Binding a surface of mixed charge and hydrophobicity

The site on 3-oxoadipate enol-lactonase/4-carboxymuconolactone decarboxylase from Actinomycetota poses a mixed chemical problem. It presents both aspartates and arginines, along with nonpolar side chains, and a 66-residue minibinder has to accommodate them all. Every structure and outcome here comes from a computed prediction, with no experiment to confirm it.

Target sequence, possibly one domain of the enzyme: MTTSPPRPAGDGRSDGERYDQGMRVRREVLSDSHVDRAIAGTTPSTADFQDLITRYAWGEIWTRPGLDRRSRSIAVLSSMIALGHEEEFEMHVHAALRNGLTPDEIVEVILQSAIYAGVPAANTAFRLARPILDQARDFD

Starting binder: PVTDEEILREIFGVESTLELTDSERKIFDKFATFGPRFKTVEELKKKFSDDMDEVEELKRERDARR

A model of the two together, with the target as the first chain:
């Protein structure tokens, strides 16, 4: 009878395996359109940064079992609102809808952020999210 | 759930989003955002029938630019 040993550091995946899984998760969460454009726009100067994003954000953090993808999207939305990352916020509103958040749940995240990140940040978030959320409500 | 790959191949007739024009990509992004809510591409197409009319026109325009 053979049992697998505990992982001594990290999860035991090779860097290549982490990258490949990270790329799959990245596409599932953000969409092929966003990923294809990111890859197409990669230059020699940005290649290591794109590898880092795919390997460590998507391959390492987003694959951890301790929090599901919808909850991770909530955390990302909150961070983007608080830090004023407007383009990333819009991208992650689409991602949150893909990960199963409803328009009402996204509104609740923005309302929560008004308390802890401030009314101006929440006002901006509502303005940016409105056209996306209006479109989503057409499905009930 | 409908995947991005299914949308590309079955609706737009391409292998990569990089083959899409900007107008096609706007519609693709809409379908990709809501695709997971549908079990089949046919259900997605039925829900977005007005967009499908536009997609067919845009595909003809893309083919004509060859």
């Amino acid at each position: 009878m053979t049992t697998s040993p505990p992982r001594p550091a990290g999860d035991g995946r090779s860097d290549g395996e982490r990258y490949d899984q990270g790329m799959r998760v990245r596409r599932e969460v953000l969409s092929d359109s966003h990923v294809d454009r990111a890859i197409a726009g990669t230059t020699p100067s940005t290649a290591d940064f794109q590898d880092l994003i795919t390997r460590y954000a998507w391959g390492e953090i987003w694959t951890r079992p301790g929090l599901d993808r919808r909850s991770r999207s909530i955390a990302v939305l909150s961070s983007m609102i608080a830090l004023g990352h407007e383009e990333e916020f819009e991208m992650h509103v689409h991602a949150a809808l893909r990960n199963g958040l409803t328009p009402d749940e996204i509104v609740e995240v923005i309302l929560q952020s008004a308390i802890y990140a401030g009314v101006p940040a929440a006002n901006t978030a509502f303005r940016l999210a409105r056209p996306i959320l209006d479109q989503a409500r057409d499905f009930d | 759930p409908v995947t991005d790959e299914e949308i590309l191949r079955e609706i737009f007739g391409v292998e990569s989003t990089l083959e899409l024009t900007d107008s096609e990509r706007k519609i693709f992004d809409k379908f990709a955002t809501f695709g997971p809510r549908f079990k089949t591409v046919e259900e997605l197409k039925k829900k977005f029938s007005d967009d499908m009319d536009e997609v067919e026109e845009l595909k003809r325009e893309r083919d004509a630019r060859r």

Each step mutates the current lead, initially the starting binder, and is judged against it. Residues belong to the binder unless marked as the target's.

Q: Is R25Q a gain or a loss for binding, in your view?

A: A predicted loss, so the lead stays. In helix 2, R25 lies against target R37 despite their shared charge. Glutamine instead hydrogen-bonds to target S33, and D29 gains a salt bridge to target R37. These favorable-looking changes leave the loss unexplained.

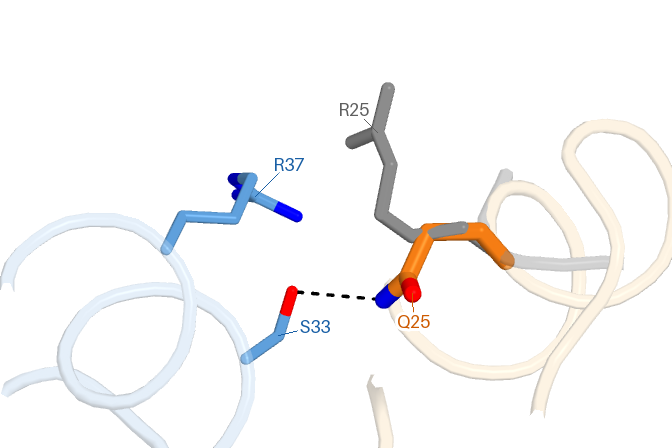
R25Q beside target S33 and R37, with the old side chain gray, the new one orange and target residues blue. These views use one predicted model apiece and draw its polar contacts as dashes; only those that persist from model to model count as bonds in the text.

Q: What is the impact of D4Y on binding strength?

A: Predicted strength falls sharply. D4, in helix 1, forms a salt bridge with target R98 and a hydrogen bond to the backbone of target D32. With bulky, neutral tyrosine, the binder has no reliable placement. D4 stays.

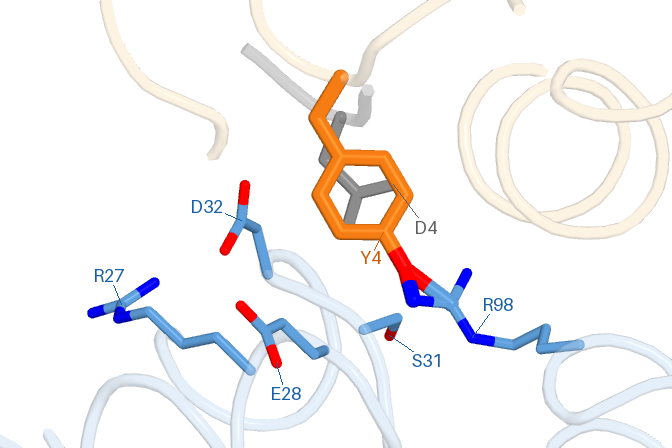
D4Y near target R27, S31, D32 and R98.

Q: Is binding lost with L18N and A32Y?

A: Yes, predicted binding declines steeply, and both are dropped. Loop residue L18 rests on target D36, while the backbone of A32, in helix 2, hydrogen-bonds to target R98. The variant's position is uncertain; lost packing, added bulk or both could be responsible.

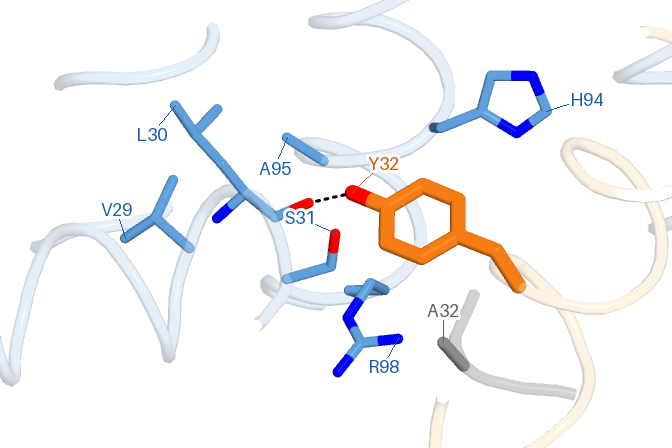
A32Y among target S31, H94 and R98.

Q: What do you predict D29E does to target engagement?

A: Probably weaker engagement, by the computation, so D29 stays. The longer acid in helix 2 keeps the hydrogen bond to target S33, packs against that serine and forms a salt bridge with target R37. The added contacts do not account for the decline.

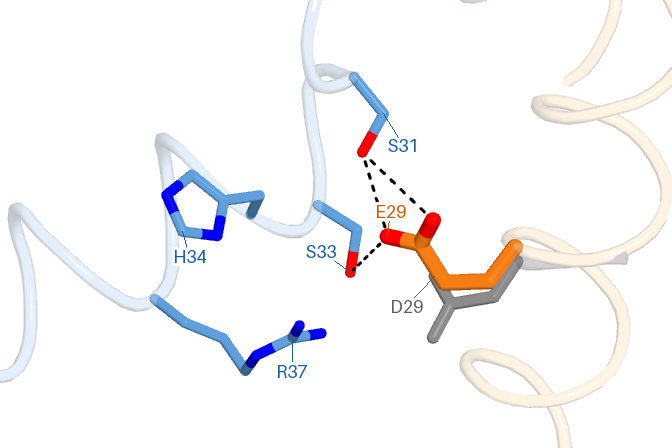
D29E beside target S33, H34 and R37.

Q: Any binding penalty from S16Y with K47V?

A: None; the prediction is a bonus, and this becomes the current lead. Loop residue S16 only grazes target D36, whereas tyrosine lies against it. In helix 3, valine keeps lysine's contact with target F139, offering that ring a wholly nonpolar partner. Either mutation could supply the gain.

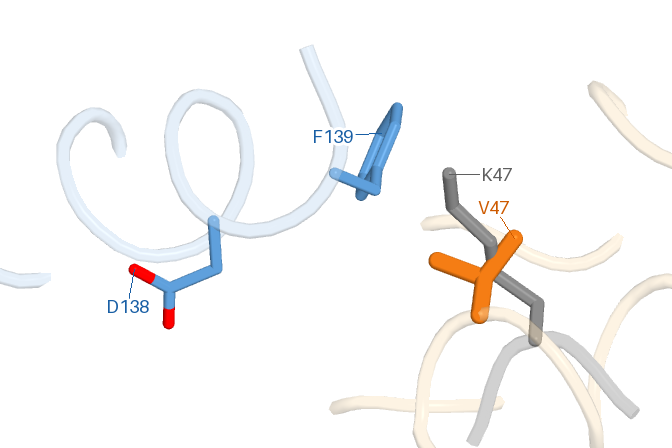
K47V beside target D138 and F139.

Q: Would you call D4K with P36E a gain or a loss?

A: A large predicted loss, with no dependable binding arrangement, and neither is kept. Lysine puts a positive charge where D4 pairs with target R98. P36, in helix 2, scarcely reaches that arginine. Repulsion is plausible, but the two effects cannot be separated.

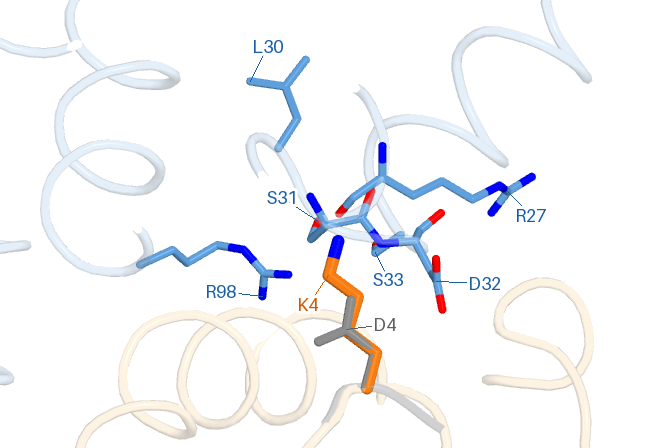
D4K, overlaid on the earlier design's pose, near target R27, D32 and R98.

Q: How does F48Y affect binding strength?

A: Predicted strength increases, and Y48 joins the current lead. In its loop, F48 contacts target F139. Tyrosine instead rests on target R137 and hydrogen-bonds to the backbones of target Q135 and R137, suggesting that its hydroxyl suits this polar edge. Binder R37 trades its bond to the backbone of target L101 for a salt bridge with target D138, while F34 leaves target F139.

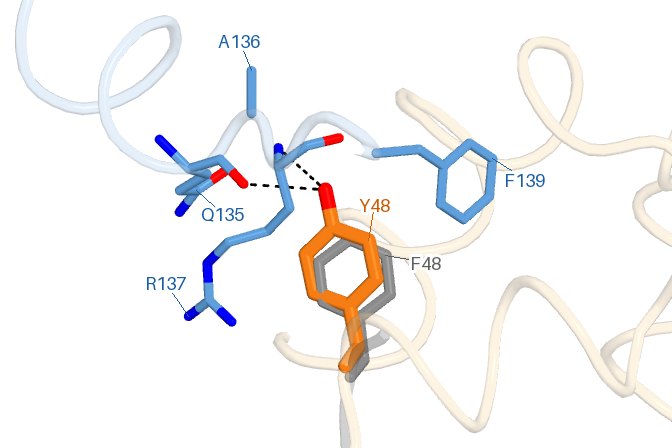
F48Y among target Q135, A136, R137 and F139.

Q: Is binding lost with F34L?

A: Yes, modelled binding declines, so F34 stays. This helix 2 ring covers target L97, Q135 and A136. Leucine touches target F139 but gives up target L97, and Y48 loses its bond to target Q135. The smaller side chain seems to span the patch less well.

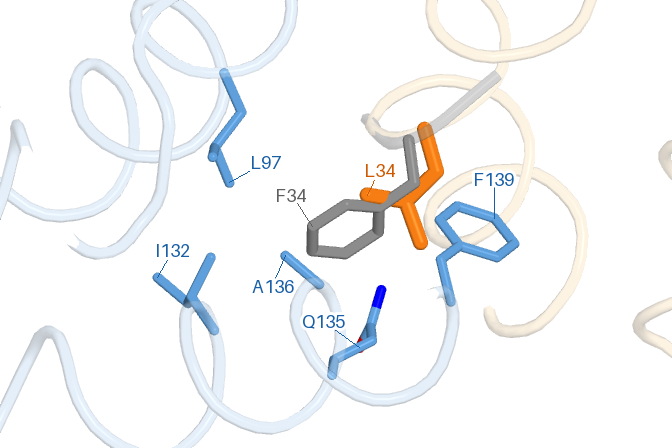
F34L among target L97, Q135, A136 and F139.

Q: What consequence do you expect from R25I with T33I?

A: Far weaker predicted engagement, so the lead is unchanged. Both sit in helix 2, where R25 contacts target R37, and T33 nestles against target H94 and L97, hydrogen-bonding to the histidine. The variant cannot be placed confidently. Losing threonine's hydroxyl may matter, though that mutation is not tested alone.

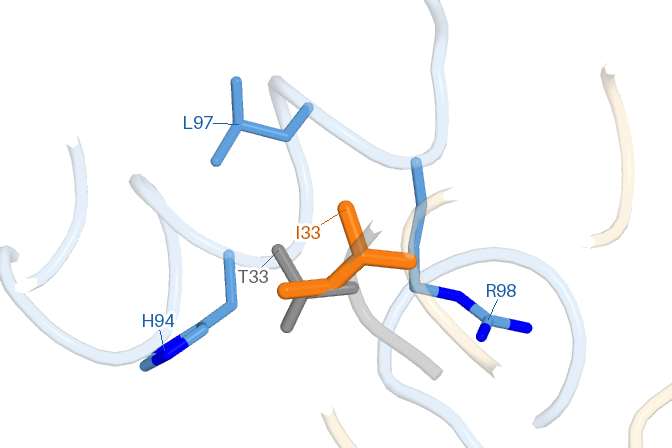
T33I beside target H94, L97 and R98.

Q: Any binding penalty from D4L?

A: Yes, a heavy predicted penalty, and D4 stays. Leucine roughly resembles aspartate in shape, but its side chain can neither pair with target R98 nor hydrogen-bond to the backbone of target D32. No trustworthy pose emerges, suggesting that shape alone is insufficient.

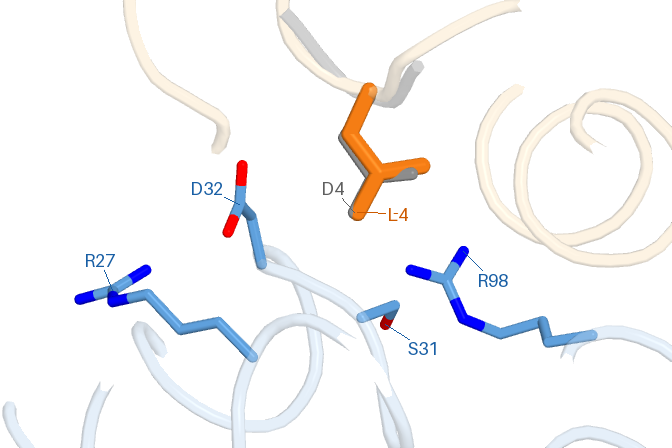
D4L, overlaid on the earlier design's pose, near target S31, D32 and R98.

Q: On the current lead, is R25Q a gain or a loss?

A: A predicted loss again, so R25 stays. Glutamine once more exchanges contact with target R37 for a hydrogen bond to target S33, and binder R37 loses its salt bridge to target D138. Perhaps packing between R25 and the target arginine outweighs their repulsion.

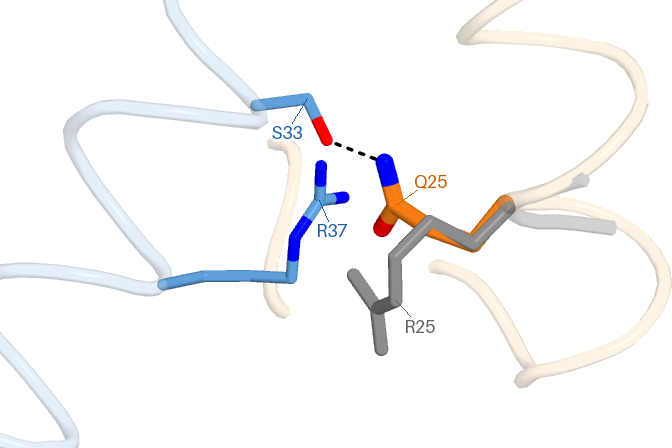
R25Q near target S33 and R37.

Q: What is the impact of E5K with F34W on binding strength?

A: Computed strength increases, making this the current lead. Tryptophan keeps the contacts with target L97, Q135 and A136, reaches target P103 and hydrogen-bonds to target Q135. Binder R37 switches back from target D138 to the backbone of target L101, and Y48 loses its bond to target R137. Position 5, in helix 1, only brushes target D32 before and after. The larger ring is the likelier cause, but the charge reversal may contribute.

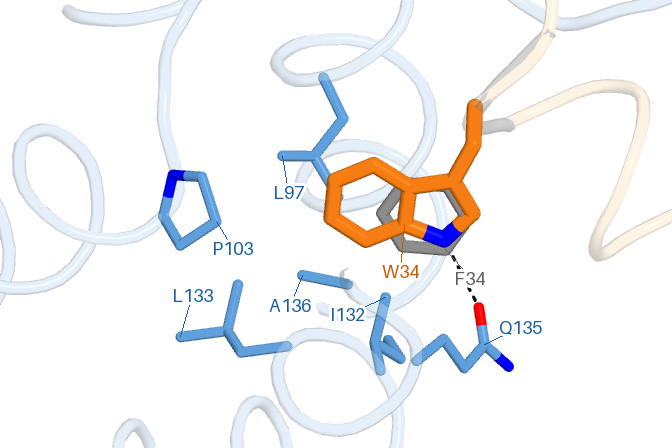
F34W among target L97, P103, Q135 and A136.

Q: Is binding lost with W34F and V47K?

A: Yes, predicted binding drops greatly, and both reversions are discarded. Phenylalanine gains target F139 but surrenders target P103 and the hydrogen bond to target Q135. Lysine contacts target D138 in place of target R137, and Y48 loses its hold on target Q135 and R137. Each mutation's share is unknown.

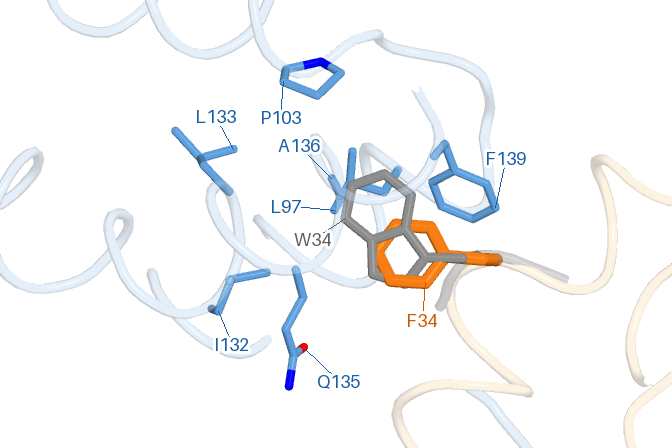
W34F among target L97, P103, Q135 and F139.

Q: What do you predict A32L does to target engagement?

A: Much weaker engagement is predicted, so A32 stays. The backbone bond to target R98 survives, but leucine presses on target S31, which D4 no longer touches. Loop residue T17 also loses its packing against target D32 and S33. The extra bulk appears to pry these neighbors away.

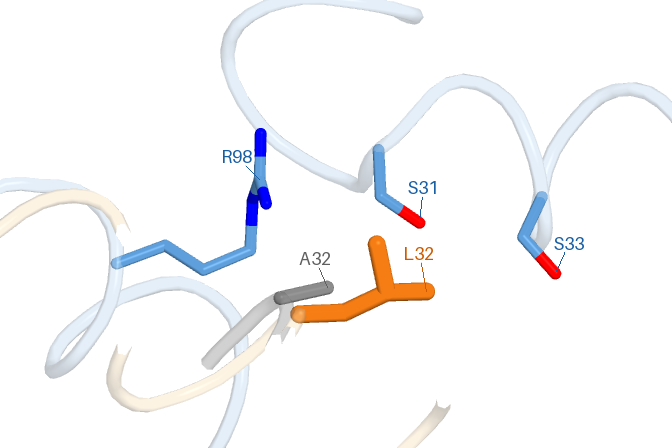
A32L beside target S31, S33 and R98.

Q: Any binding penalty from D4E?

A: Yes, a large computed penalty, so aspartate remains. Glutamate preserves the salt bridge to target R98 and the bond to the backbone of target D32, adding another to that of target S33. The contacts offer no explanation, though the extra length may strain the fit.

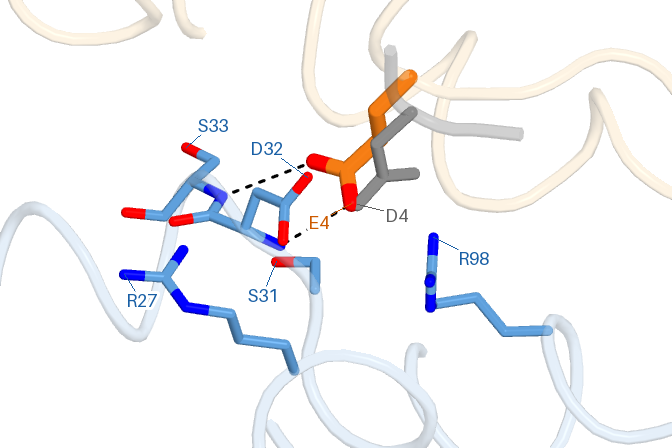
D4E near target S31, D32, S33 and R98.

Q: In your view, is K30Y with D51E a gain or a loss?

A: A large predicted loss, and neither is kept. In helix 2, tyrosine retains lysine's contact with target Q135 and removes a positive charge near target R137. In helix 4, glutamate turns a glancing contact with that arginine into a salt bridge. Both look helpful, so the cause is unclear.

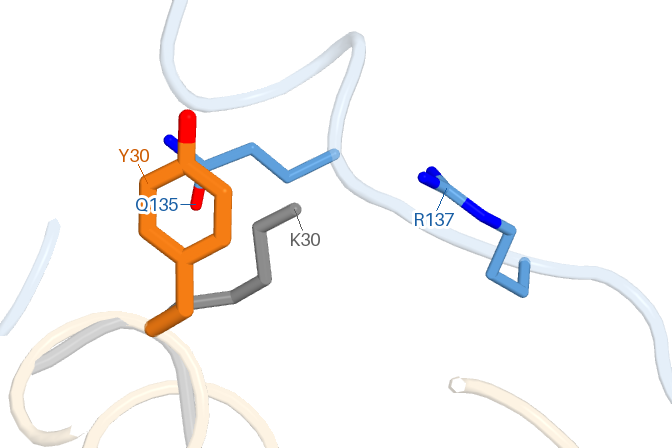
K30Y beside target Q135 and R137.

Q: How do F38D and Y48D together affect binding strength?

A: Predicted strength decreases sharply, with no credible pose, and the lead stands. These loop rings lie against the target, F38 on target F139 and Y48 on target R137, with Y48 also bonding to the backbone of target Q135. Short acids probably cannot replace that surface and are costly to pull out of water.

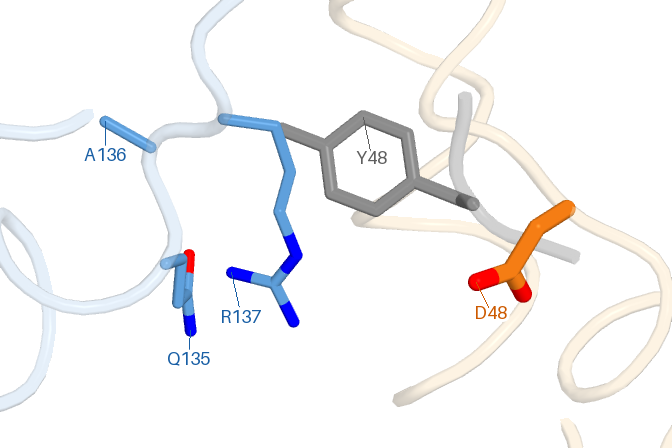
Y48D, overlaid on the earlier design's pose, near target Q135, A136 and R137.

The best design overall carries E5K, S16Y, F34W, K47V and F48Y. Its interface is confidently modelled, and it is predicted to bind far better than the start.

Final binder: PVTDKEILREIFGVEYTLELTDSERKIFDKFATWGPRFKTVEELKKVYSDDMDEVEELKRERDARR

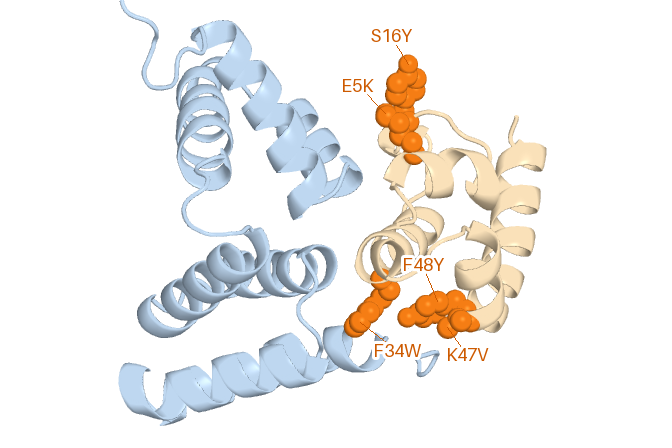
The final complex, with the target pale blue, the binder pale orange and side chains that differ from the start as orange spheres.

At the charged end of the site, the predictions favor aspartate at binder position 4, linking target R98 to the backbone of target D32. They also favor a small residue at 32, aspartate over glutamate at 29, and arginine over glutamine at 25. T33 supplies a hydrogen bond to target H94.

At the other end, they favor a large aromatic at 34 against target L97, P103 and Q135, and tyrosine at 48 to reach the target's backbone. Nonpolar F38 and V47 cover target F139. The gains with W34 and V47 come only in pairs, with K5 and Y16 respectively.

The predictions argue against replacing D4, even with glutamate, enlarging A32, shrinking position 34 or turning both loop rings at 38 and 48 into acids. An added salt bridge or the removal of a like-charge neighbor does not by itself ensure better predicted binding here.